Designing a minibinder against tellurite resistance protein TerB

The target was tellurite resistance protein TerB from Myxococcota, or possibly one domain of it. Its site consisted of helical surface and an adjoining loop, with hydrophobic side chains flanked by charged ones.

Target sequence: MKPQNPSALHILAFVYLTFSHVTDGELSHEEIDTIARVLHGWVPDATSDQISRVIVDTAAWVHSVASDEERLAQAETYTHLMKEQMSEKQRSAVLVNLIELARADGKITATEEQFIGLLTRILGLG

Starting binder, 64 residues: MKTIDEYLKAFKEGKLDELSEEERKEFLKLGREKLRILVKNPDASAEEIKAVLKPMLEFMREFR

Here is the predicted structure of the unmutated complex.
């Protein structure tokens, strides 16, 4: 299910959908809407259909990975690639996007905290 | 009700422990809103974003 030549947007989507997958196990409608808004912010000229296609393809990609350990390892690899290609402002925006995806009620799970902490360390924000 | 700036001041002063559960939810809501605005603003610097982002990350880590 992995796209043969994933775009930067597919890589971002993989990281965000992996976050949702390892924290909740299933992708809620609210999470899908948040991810769509977030991805659209990265590519303002994309149509809603293009964003939806990226999400559908990338969700299938995330699901096809054999385990959560492998999902996290791939997300970590992609985060290092993002670090190499992003400005400090863009790297900060990735973490802002993760905060948007985390639970709104002020309680985050240990898995959410671990994922956000990992990306914070890699992206050089603390 | 506090503004996001008042919550950030409380964070700098080590007073976030004094927030009620409702104030903690409000801080998260307002912080997310501020960060969304800053990320979309082409004139916002990485430093401006980090000034809100770092307290929010610390808060989420410590007050789950």
């Amino acid at each position: 299910m992995k796209p043969q030549n994933p775009s930067a947007l597919h890589i971002l989507a993989f990281v965000y959908l992996t976050f949702s997958h390892v924290t909740d196990g299933e992708l809620s409608h609210e999470e899908i809407d948040t991810i769509a808004r977030v991805l659209h912010g990265w590519v303002p000229d994309a149509t809603s259909d293009q964003i939806s296609r990226v999400i559908v393809d990338t969700a299938a990609w995330v699901h096809s990975v054999a385990s959560d350990e492998e999902r996290l390892a791939q997300a970590e690899t992609y985060t290092h690639l993002m670090k190499e290609q992003m400005s400090e402002k863009q790297r900060s925006a990735v973490l802002v996007n993760l905060i948007e995806l985390a639970r709104a009620d002020g309680k985050i799970t240990a898995t959410e905290e671990q994922f956000i902490g990992l990306l914070t360390r890699i992206l050089g924000l603390g | 009700m506090k503004t996001i700036d008042e919550y950030l001041k409380a964070f700098k002063e080590g007073k976030l422990d004094e927030l009620s559960e409702e104030e903690r939810k409000e801080f998260l809501k307002l912080g997310r809103e501020k960060l969304r605005i800053l990320v979309k603003n082409p004139d916002a610097s990485a430093e401006e974003i980090k000034a809100v982002l770092k307290p929010m990350l610390e808060f989420m880590r410590e007050f789950r």

Nothing was tested at the bench; all structures and binding effects were computed. Mutations always refer to the binder, and target residues carry the label TerB. Each design was made from, and compared with, the best one so far, called the incumbent.

1. The first design carried p.Leu35Met/p.Leu53Tyr. Leu35 in helix 2 had rested on TerB Val96, and Leu53 in helix 3 on TerB Ser92 and Leu95. The variant was predicted to bind more weakly than the start, which remained the incumbent. Both replacements kept those contacts and Met35 added TerB Ile99, but binder Lys50 lost its salt bridge to TerB Glu88, and binder Met60 left TerB Ile99. The larger ring may have displaced helix 3, though neither mutation was isolated.

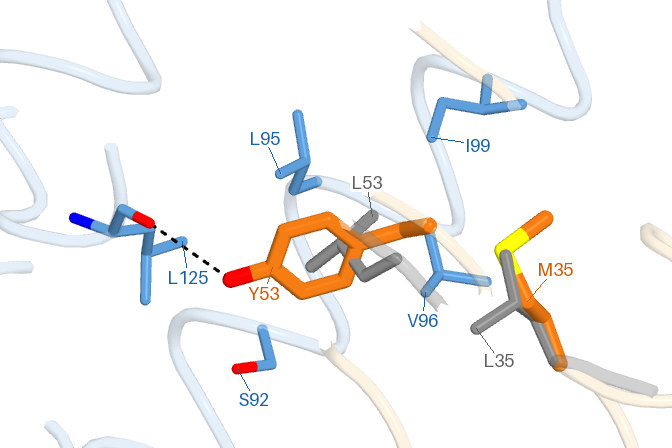
p.Leu35Met/p.Leu53Tyr beside TerB Ser92, Leu95, Val96 and Ile99, with old side chains gray, new ones orange and target residues blue. These views use one predicted model apiece and draw its polar contacts as dashes; the discussion ignores those that don't recur across predictions.

2. In p.Asp43Asn/p.Ala46Trp/p.Arg64Lys, loop residue Asp43 had lacked a steady partner, Ala46 in helix 3 had sat against TerB Glu88 and Lys89, and terminal Arg64 against TerB Ile108. The prediction: binding sharply down versus the incumbent. No reliable complex emerged. Tryptophan may have been too large for the alanine's space.

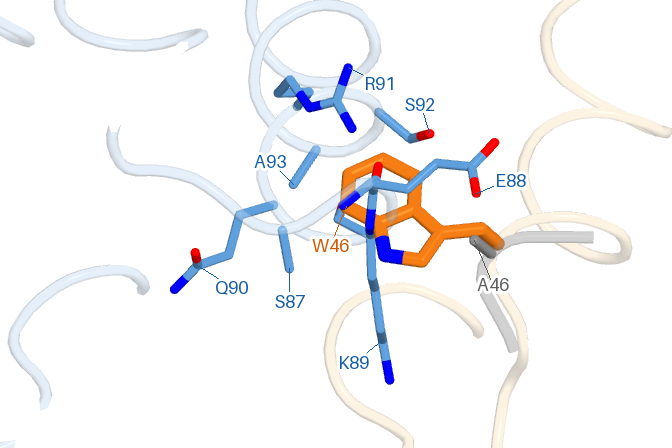
p.Ala46Trp overlaid on the earlier pose, near TerB Glu88, Lys89 and Ser92.

3. Next, p.Ala46Tyr/p.Phe63Thr/p.Arg64Tyr replaced the same alanine and arginine, plus Phe63 in helix 3, which had grazed TerB Gly106. With these mutations, the modelled association deteriorated severely, and the binder could not be placed with confidence. Crowding at position 46 was again plausible, but both designs had also removed Arg64.

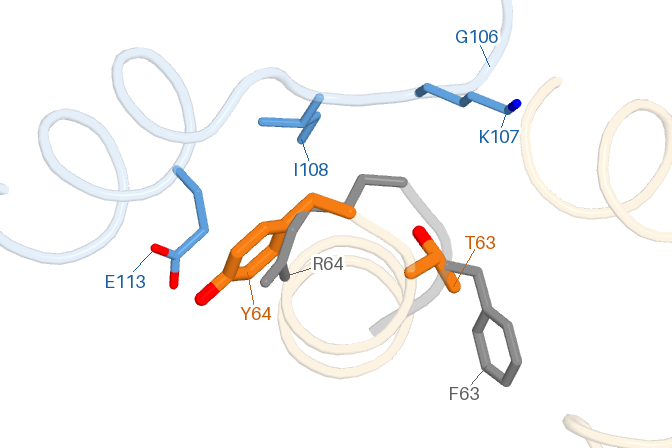
p.Phe63Thr/p.Arg64Tyr near TerB Gly106, Ile108 and Glu113.

4. The single mutation p.Met60Ile changed a helix 3 residue lying against TerB Ile99 and Ile108. The computed verdict was improved binding, and this became the incumbent. Ile60 kept both partners and reached TerB Glu113, while binder Leu28 gained TerB Ile108. Binder Lys25, Leu57 and Arg61 lost some packing. A branched, less flexible side chain probably fitted this hydrophobic patch better.

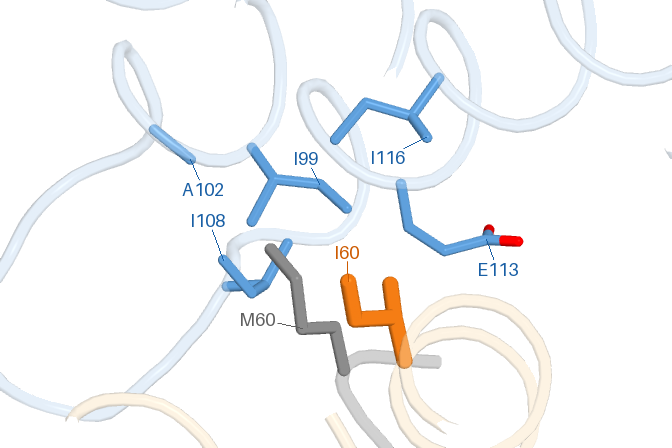
p.Met60Ile among TerB Ile99, Ile108 and Glu113.

5. With p.Leu35Gly, helix 2 gave up the side chain that had covered TerB Val96. This variant was expected to bind far more weakly than the incumbent, and it had no dependable docking geometry. Glycine removes packing and loosens helices, which this particular sequence may have been unable to absorb.

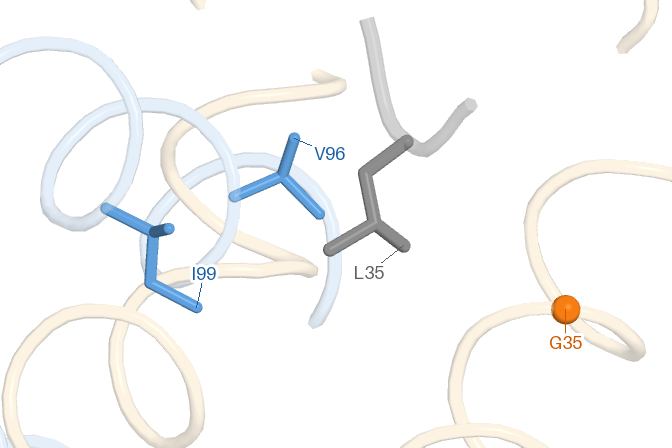
p.Leu35Gly overlaid on the earlier pose, beside TerB Val96 and Ile99.

6. In helix 3, p.Arg61Asp replaced an arginine that had only brushed TerB Glu113. The modelled result: binding steeply down versus the incumbent. New contacts could not be assigned. An acid facing a glutamate was presumably repelled, and aspartate is also a poor helix former.

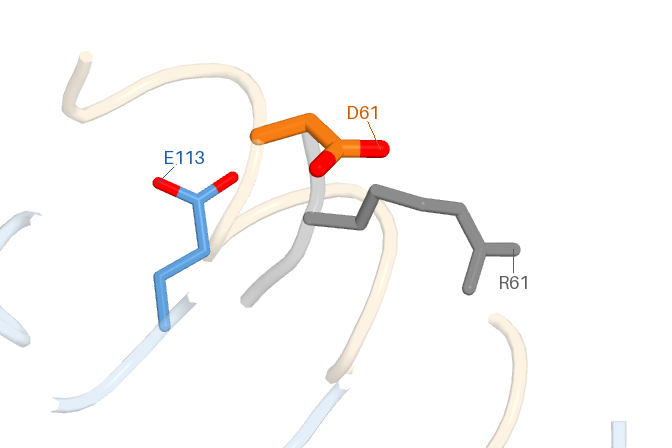
p.Arg61Asp opposite TerB Glu113.

7. The mutation p.Leu53Ala shortened a leucine that, in the incumbent, touched TerB Ser92, Leu95 and Val96. With alanine, the predicted association deteriorated. Ala53 reached only TerB Leu95, and several helix 2 contacts rearranged. The leucine had probably filled space that a methyl group could not.

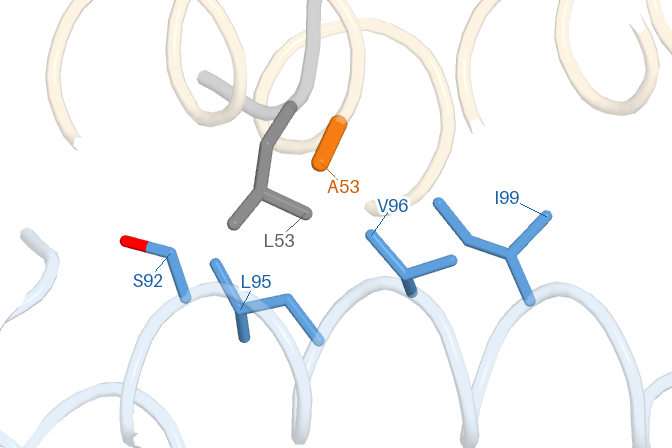
p.Leu53Ala facing TerB Ser92, Leu95 and Val96.

8. Then came p.Arg36Glu/p.Ala51Lys/p.Ile60Tyr. Arg36 in helix 2 had formed a salt bridge with TerB Glu100, Ala51 in helix 3 had made no steady contact, and Ile60 had met TerB Ile99, Ile108 and Glu113. The computed verdict was greatly reduced binding, without a trustworthy bound structure. Either the charge reversal or the bulky tyrosine could have been responsible.

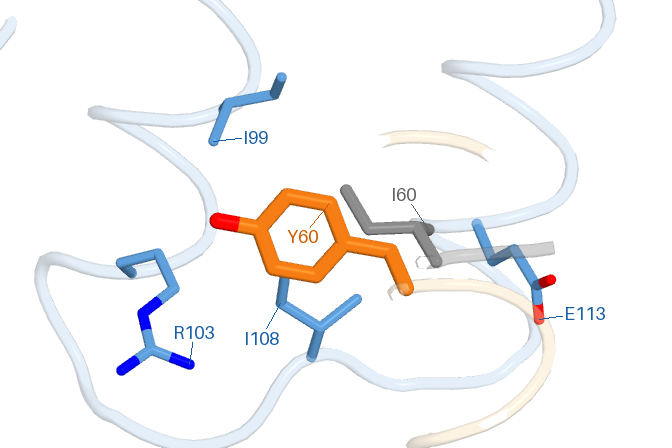
p.Ile60Tyr among TerB Ile99, Arg103, Ile108 and Glu113.

9. The combination p.Ala10Ile/p.Leu35Gly/p.Ala44Ser altered Ala10 in helix 1, which had no steady target contact, Leu35 on TerB Val96, and loop residue Ala44, which had a backbone hydrogen bond to TerB Lys89. The variant was predicted to bind more strongly and became the incumbent. Ser44 kept that bond and added another to the same lysine. Gly35 hardly reached TerB Val96, but binder Ile49 gained TerB Ser92, and binder Met56 and Leu57 gained TerB Ile99. Since the glycine alone had fared badly, serine, isoleucine or both apparently compensated.

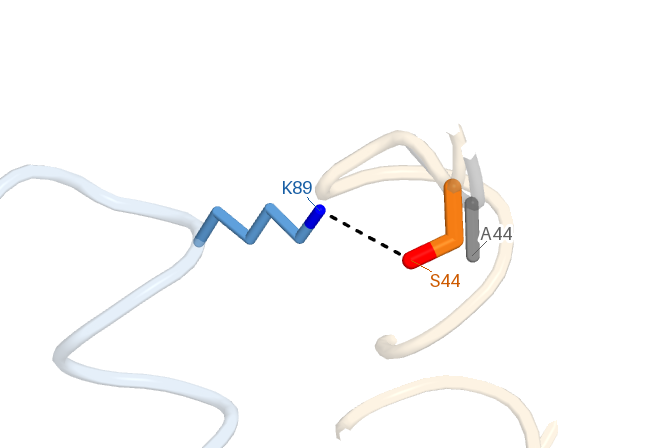
p.Ala44Ser beside TerB Lys89.

10. In p.Arg36Tyr/p.Leu57Tyr, Arg36 had paired with TerB Glu100 while lying near TerB Arg37, and Leu57 in helix 3 had leaned on TerB Ile99. The prediction for these tyrosines: binding far below the incumbent's. No convincing complex formed in the model. Losing the salt bridge or adding bulk may have outweighed any relief from repulsion between the arginines.

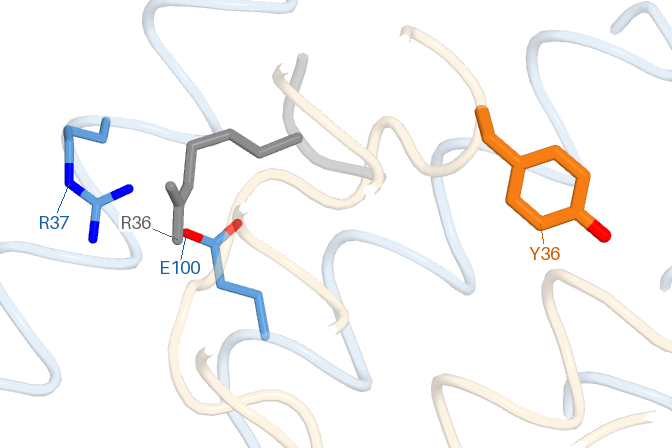
p.Arg36Tyr overlaid on the earlier pose, near TerB Arg37 and Glu100.

11. Before p.Asp43Gln/p.Leu53Phe/p.Arg64Lys, Asp43 had skimmed TerB Lys89, Leu53 had contacted TerB Ser92, Leu95 and Val96, and Arg64 had lain on TerB Ala110 and Glu113. With this set, the computed association deteriorated greatly. Yet Phe53 kept the leucine's partners and added TerB Leu125, and binder Arg61 gained a salt bridge to TerB Glu113. Lys64 made only glancing contact, and binder Leu57 traded TerB Ile99 for Thr120. These shifts did not readily explain so large a drop.

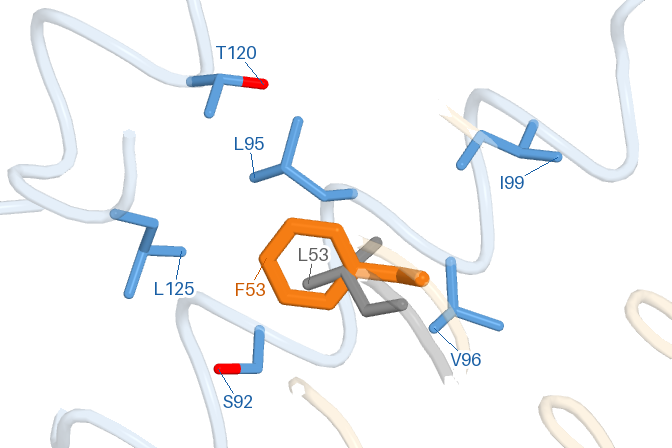
p.Leu53Phe among TerB Ser92, Leu95, Val96 and Leu125.

12. Both mutations in p.Lys54Ile/p.Glu62Leu lay in helix 3, where Lys54 had just reached TerB Leu125 and Glu62 had no regular target partner. The predicted verdict was improved binding, making this the incumbent. Neither new residue touched the target steadily, so the contacts offered no explanation. An effect on the binder's own fold was possible.

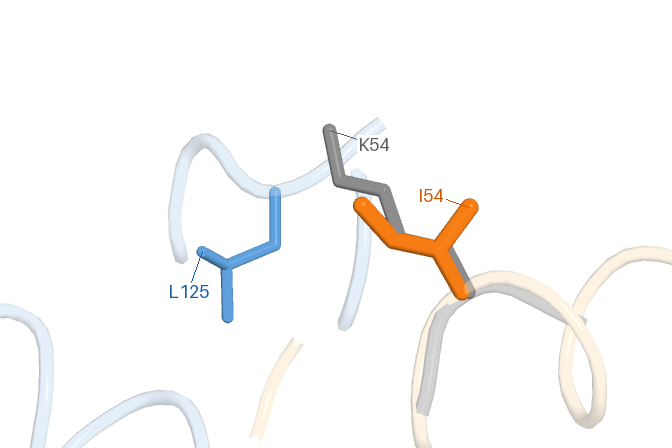
p.Lys54Ile near TerB Leu125.

13. The next design was p.Leu28Trp/p.Ser44Asn/p.Lys50Pro. Leu28 in helix 2 had nestled against TerB Gly106 and Ile108, Ser44 had hydrogen-bonded to TerB Lys89, and Lys50 in helix 3 had made a salt bridge to TerB Glu88. The variant was expected to bind much more weakly than the incumbent, and its placement was uncertain. Proline could both disrupt the helix and remove the charge pair, although the other mutations may have contributed.

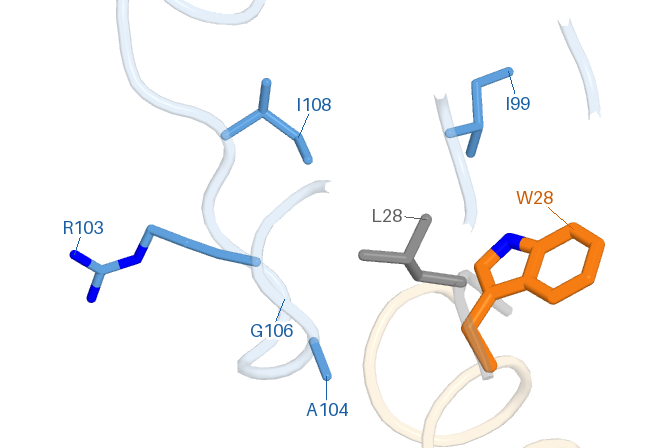
p.Leu28Trp overlaid on the earlier pose, near TerB Gly106 and Ile108.

14. In p.Leu53His/p.Leu57Arg/p.Arg64Glu, Leu53 had occupied its patch around TerB Leu95, Leu57 had lightly touched TerB Ile99, Ile116, Thr120 and Leu125, and Arg64 had rested on TerB Glu113. The computed outcome: binding heavily down versus the incumbent, with no well-defined interface. Polar groups probably suited the largely hydrophobic surface poorly, and Glu64 may have repelled TerB Glu113.

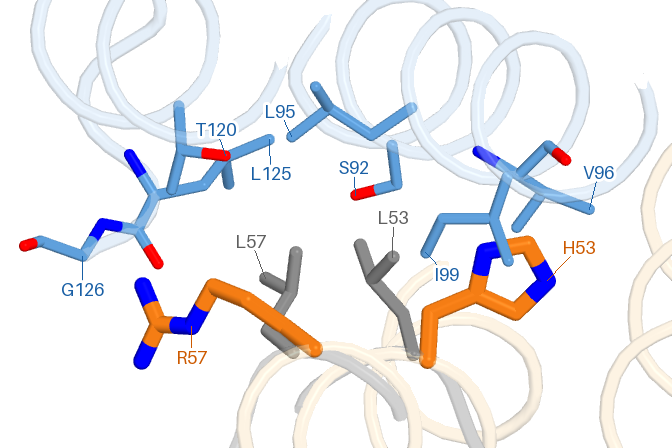
p.Leu53His/p.Leu57Arg overlaid on the earlier pose, near TerB Leu95, Ile99, Thr120 and Leu125.

15. The set p.Val39Arg/p.Ser44Phe/p.Arg64Gln replaced Val39 in helix 2, which had contacted TerB Ala93 and Val96, Ser44 at TerB Lys89, and Arg64 at TerB Glu113. With these changes, the predicted association worsened drastically, leaving no credible arrangement to inspect. Possible causes included a long, charged residue on a small nonpolar patch and the loss of the serine hydroxyl.

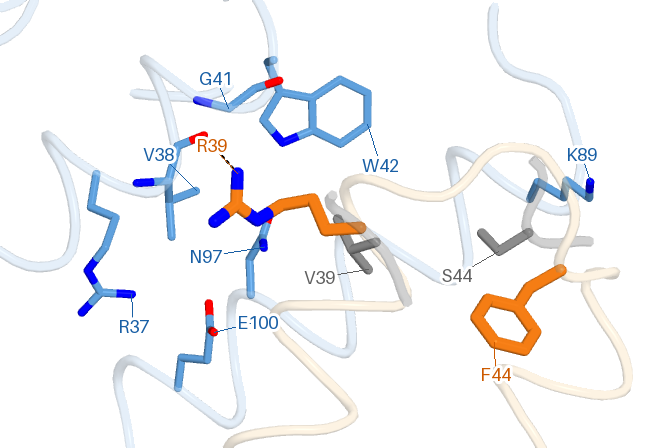
p.Val39Arg/p.Ser44Phe with TerB Arg37, Trp42, Lys89, Asn97 and Glu100.

16. For p.Asp43Ala/p.Ser44Tyr/p.Leu57Tyr, Asp43 had brushed TerB Lys89, Ser44 had bonded to it, and Leu57 had loosely bordered the surface around TerB Ile99. The modelled verdict was much reduced binding, and the binder's position was unresolved. Aromatic rings may have crowded either location, but neither was tested alone.

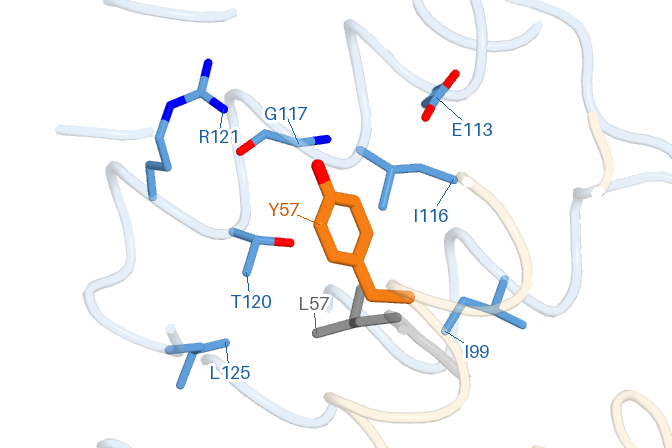
p.Leu57Tyr near TerB Ile99, Ile116, Thr120 and Leu125.

17. The mutation p.Leu53Asp put an acid where leucine had met TerB Ser92, Leu95 and Val96. This variant was predicted to bind far more weakly than the incumbent and yielded no reliable contacts. Burying a charge against nonpolar residues probably cost more than simply shortening the side chain to alanine.

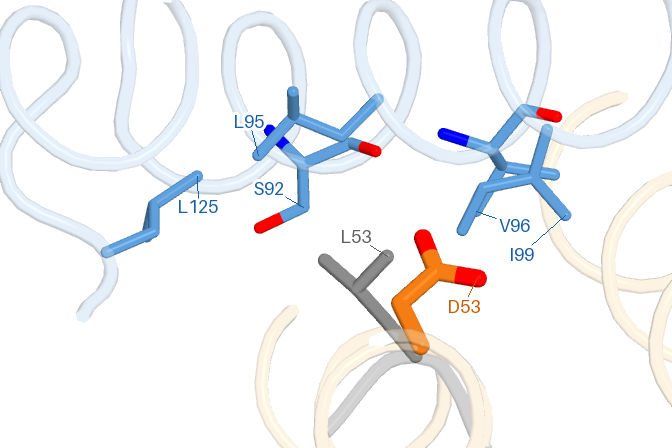
p.Leu53Asp overlaid on the earlier pose, facing TerB Ser92, Leu95 and Val96.

The best overall was design 12, carrying p.Ala10Ile/p.Leu35Gly/p.Ala44Ser/p.Lys54Ile/p.Met60Ile/p.Glu62Leu. Its interface was modelled with confidence, and its predicted binding was far better than the start's.

Final sequence: MKTIDEYLKIFKEGKLDELSEEERKEFLKLGREKGRILVKNPDSSAEEIKAVLIPMLEFIRLFR

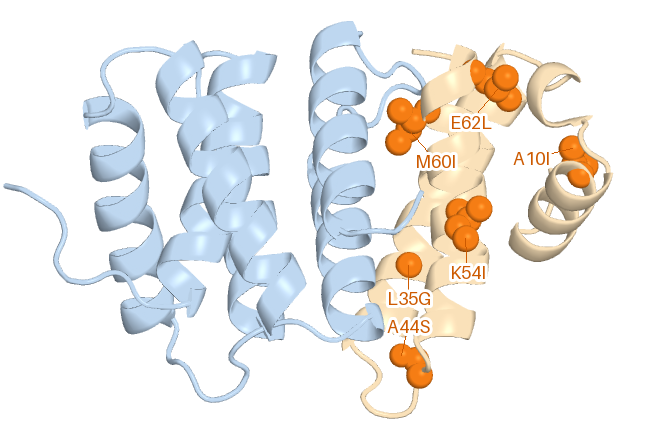
The whole final complex, with TerB pale blue, the binder pale orange and side chains differing from the start as orange spheres.

Against this target, the predictions favored medium-sized aliphatic side chains at the center: binder Leu53 on TerB Ser92, Leu95 and Val96, and binder Ile60 on TerB Ile99 and Ile108. Single mutations supported both choices. Binder Leu28, Val39 and Met56 extended that surface, while glycine at position 35 was favored only alongside Ile10 and Ser44.

Around the center, the favored design paired binder Arg36 with TerB Glu100 and binder Lys50 with TerB Glu88, and kept binder Arg64 on TerB Glu113. Binder Arg32 hydrogen-bonded to the backbone of TerB Glu100, Ala102 and Arg103, and the binder loop containing Asn41, Pro42 and the small, polar Ser44 held TerB Lys89. None of these roles was tested in isolation.

The predictions disfavored aspartate at binder position 53 or 61, and alanine at 53. Less certainly, because the mutations came in groups, they also disfavored proline in helix 3, replacing Arg36 or Arg64, arginine at 39 or 57, and aromatic rings at 28, 44, 46, 53, 57 or 60.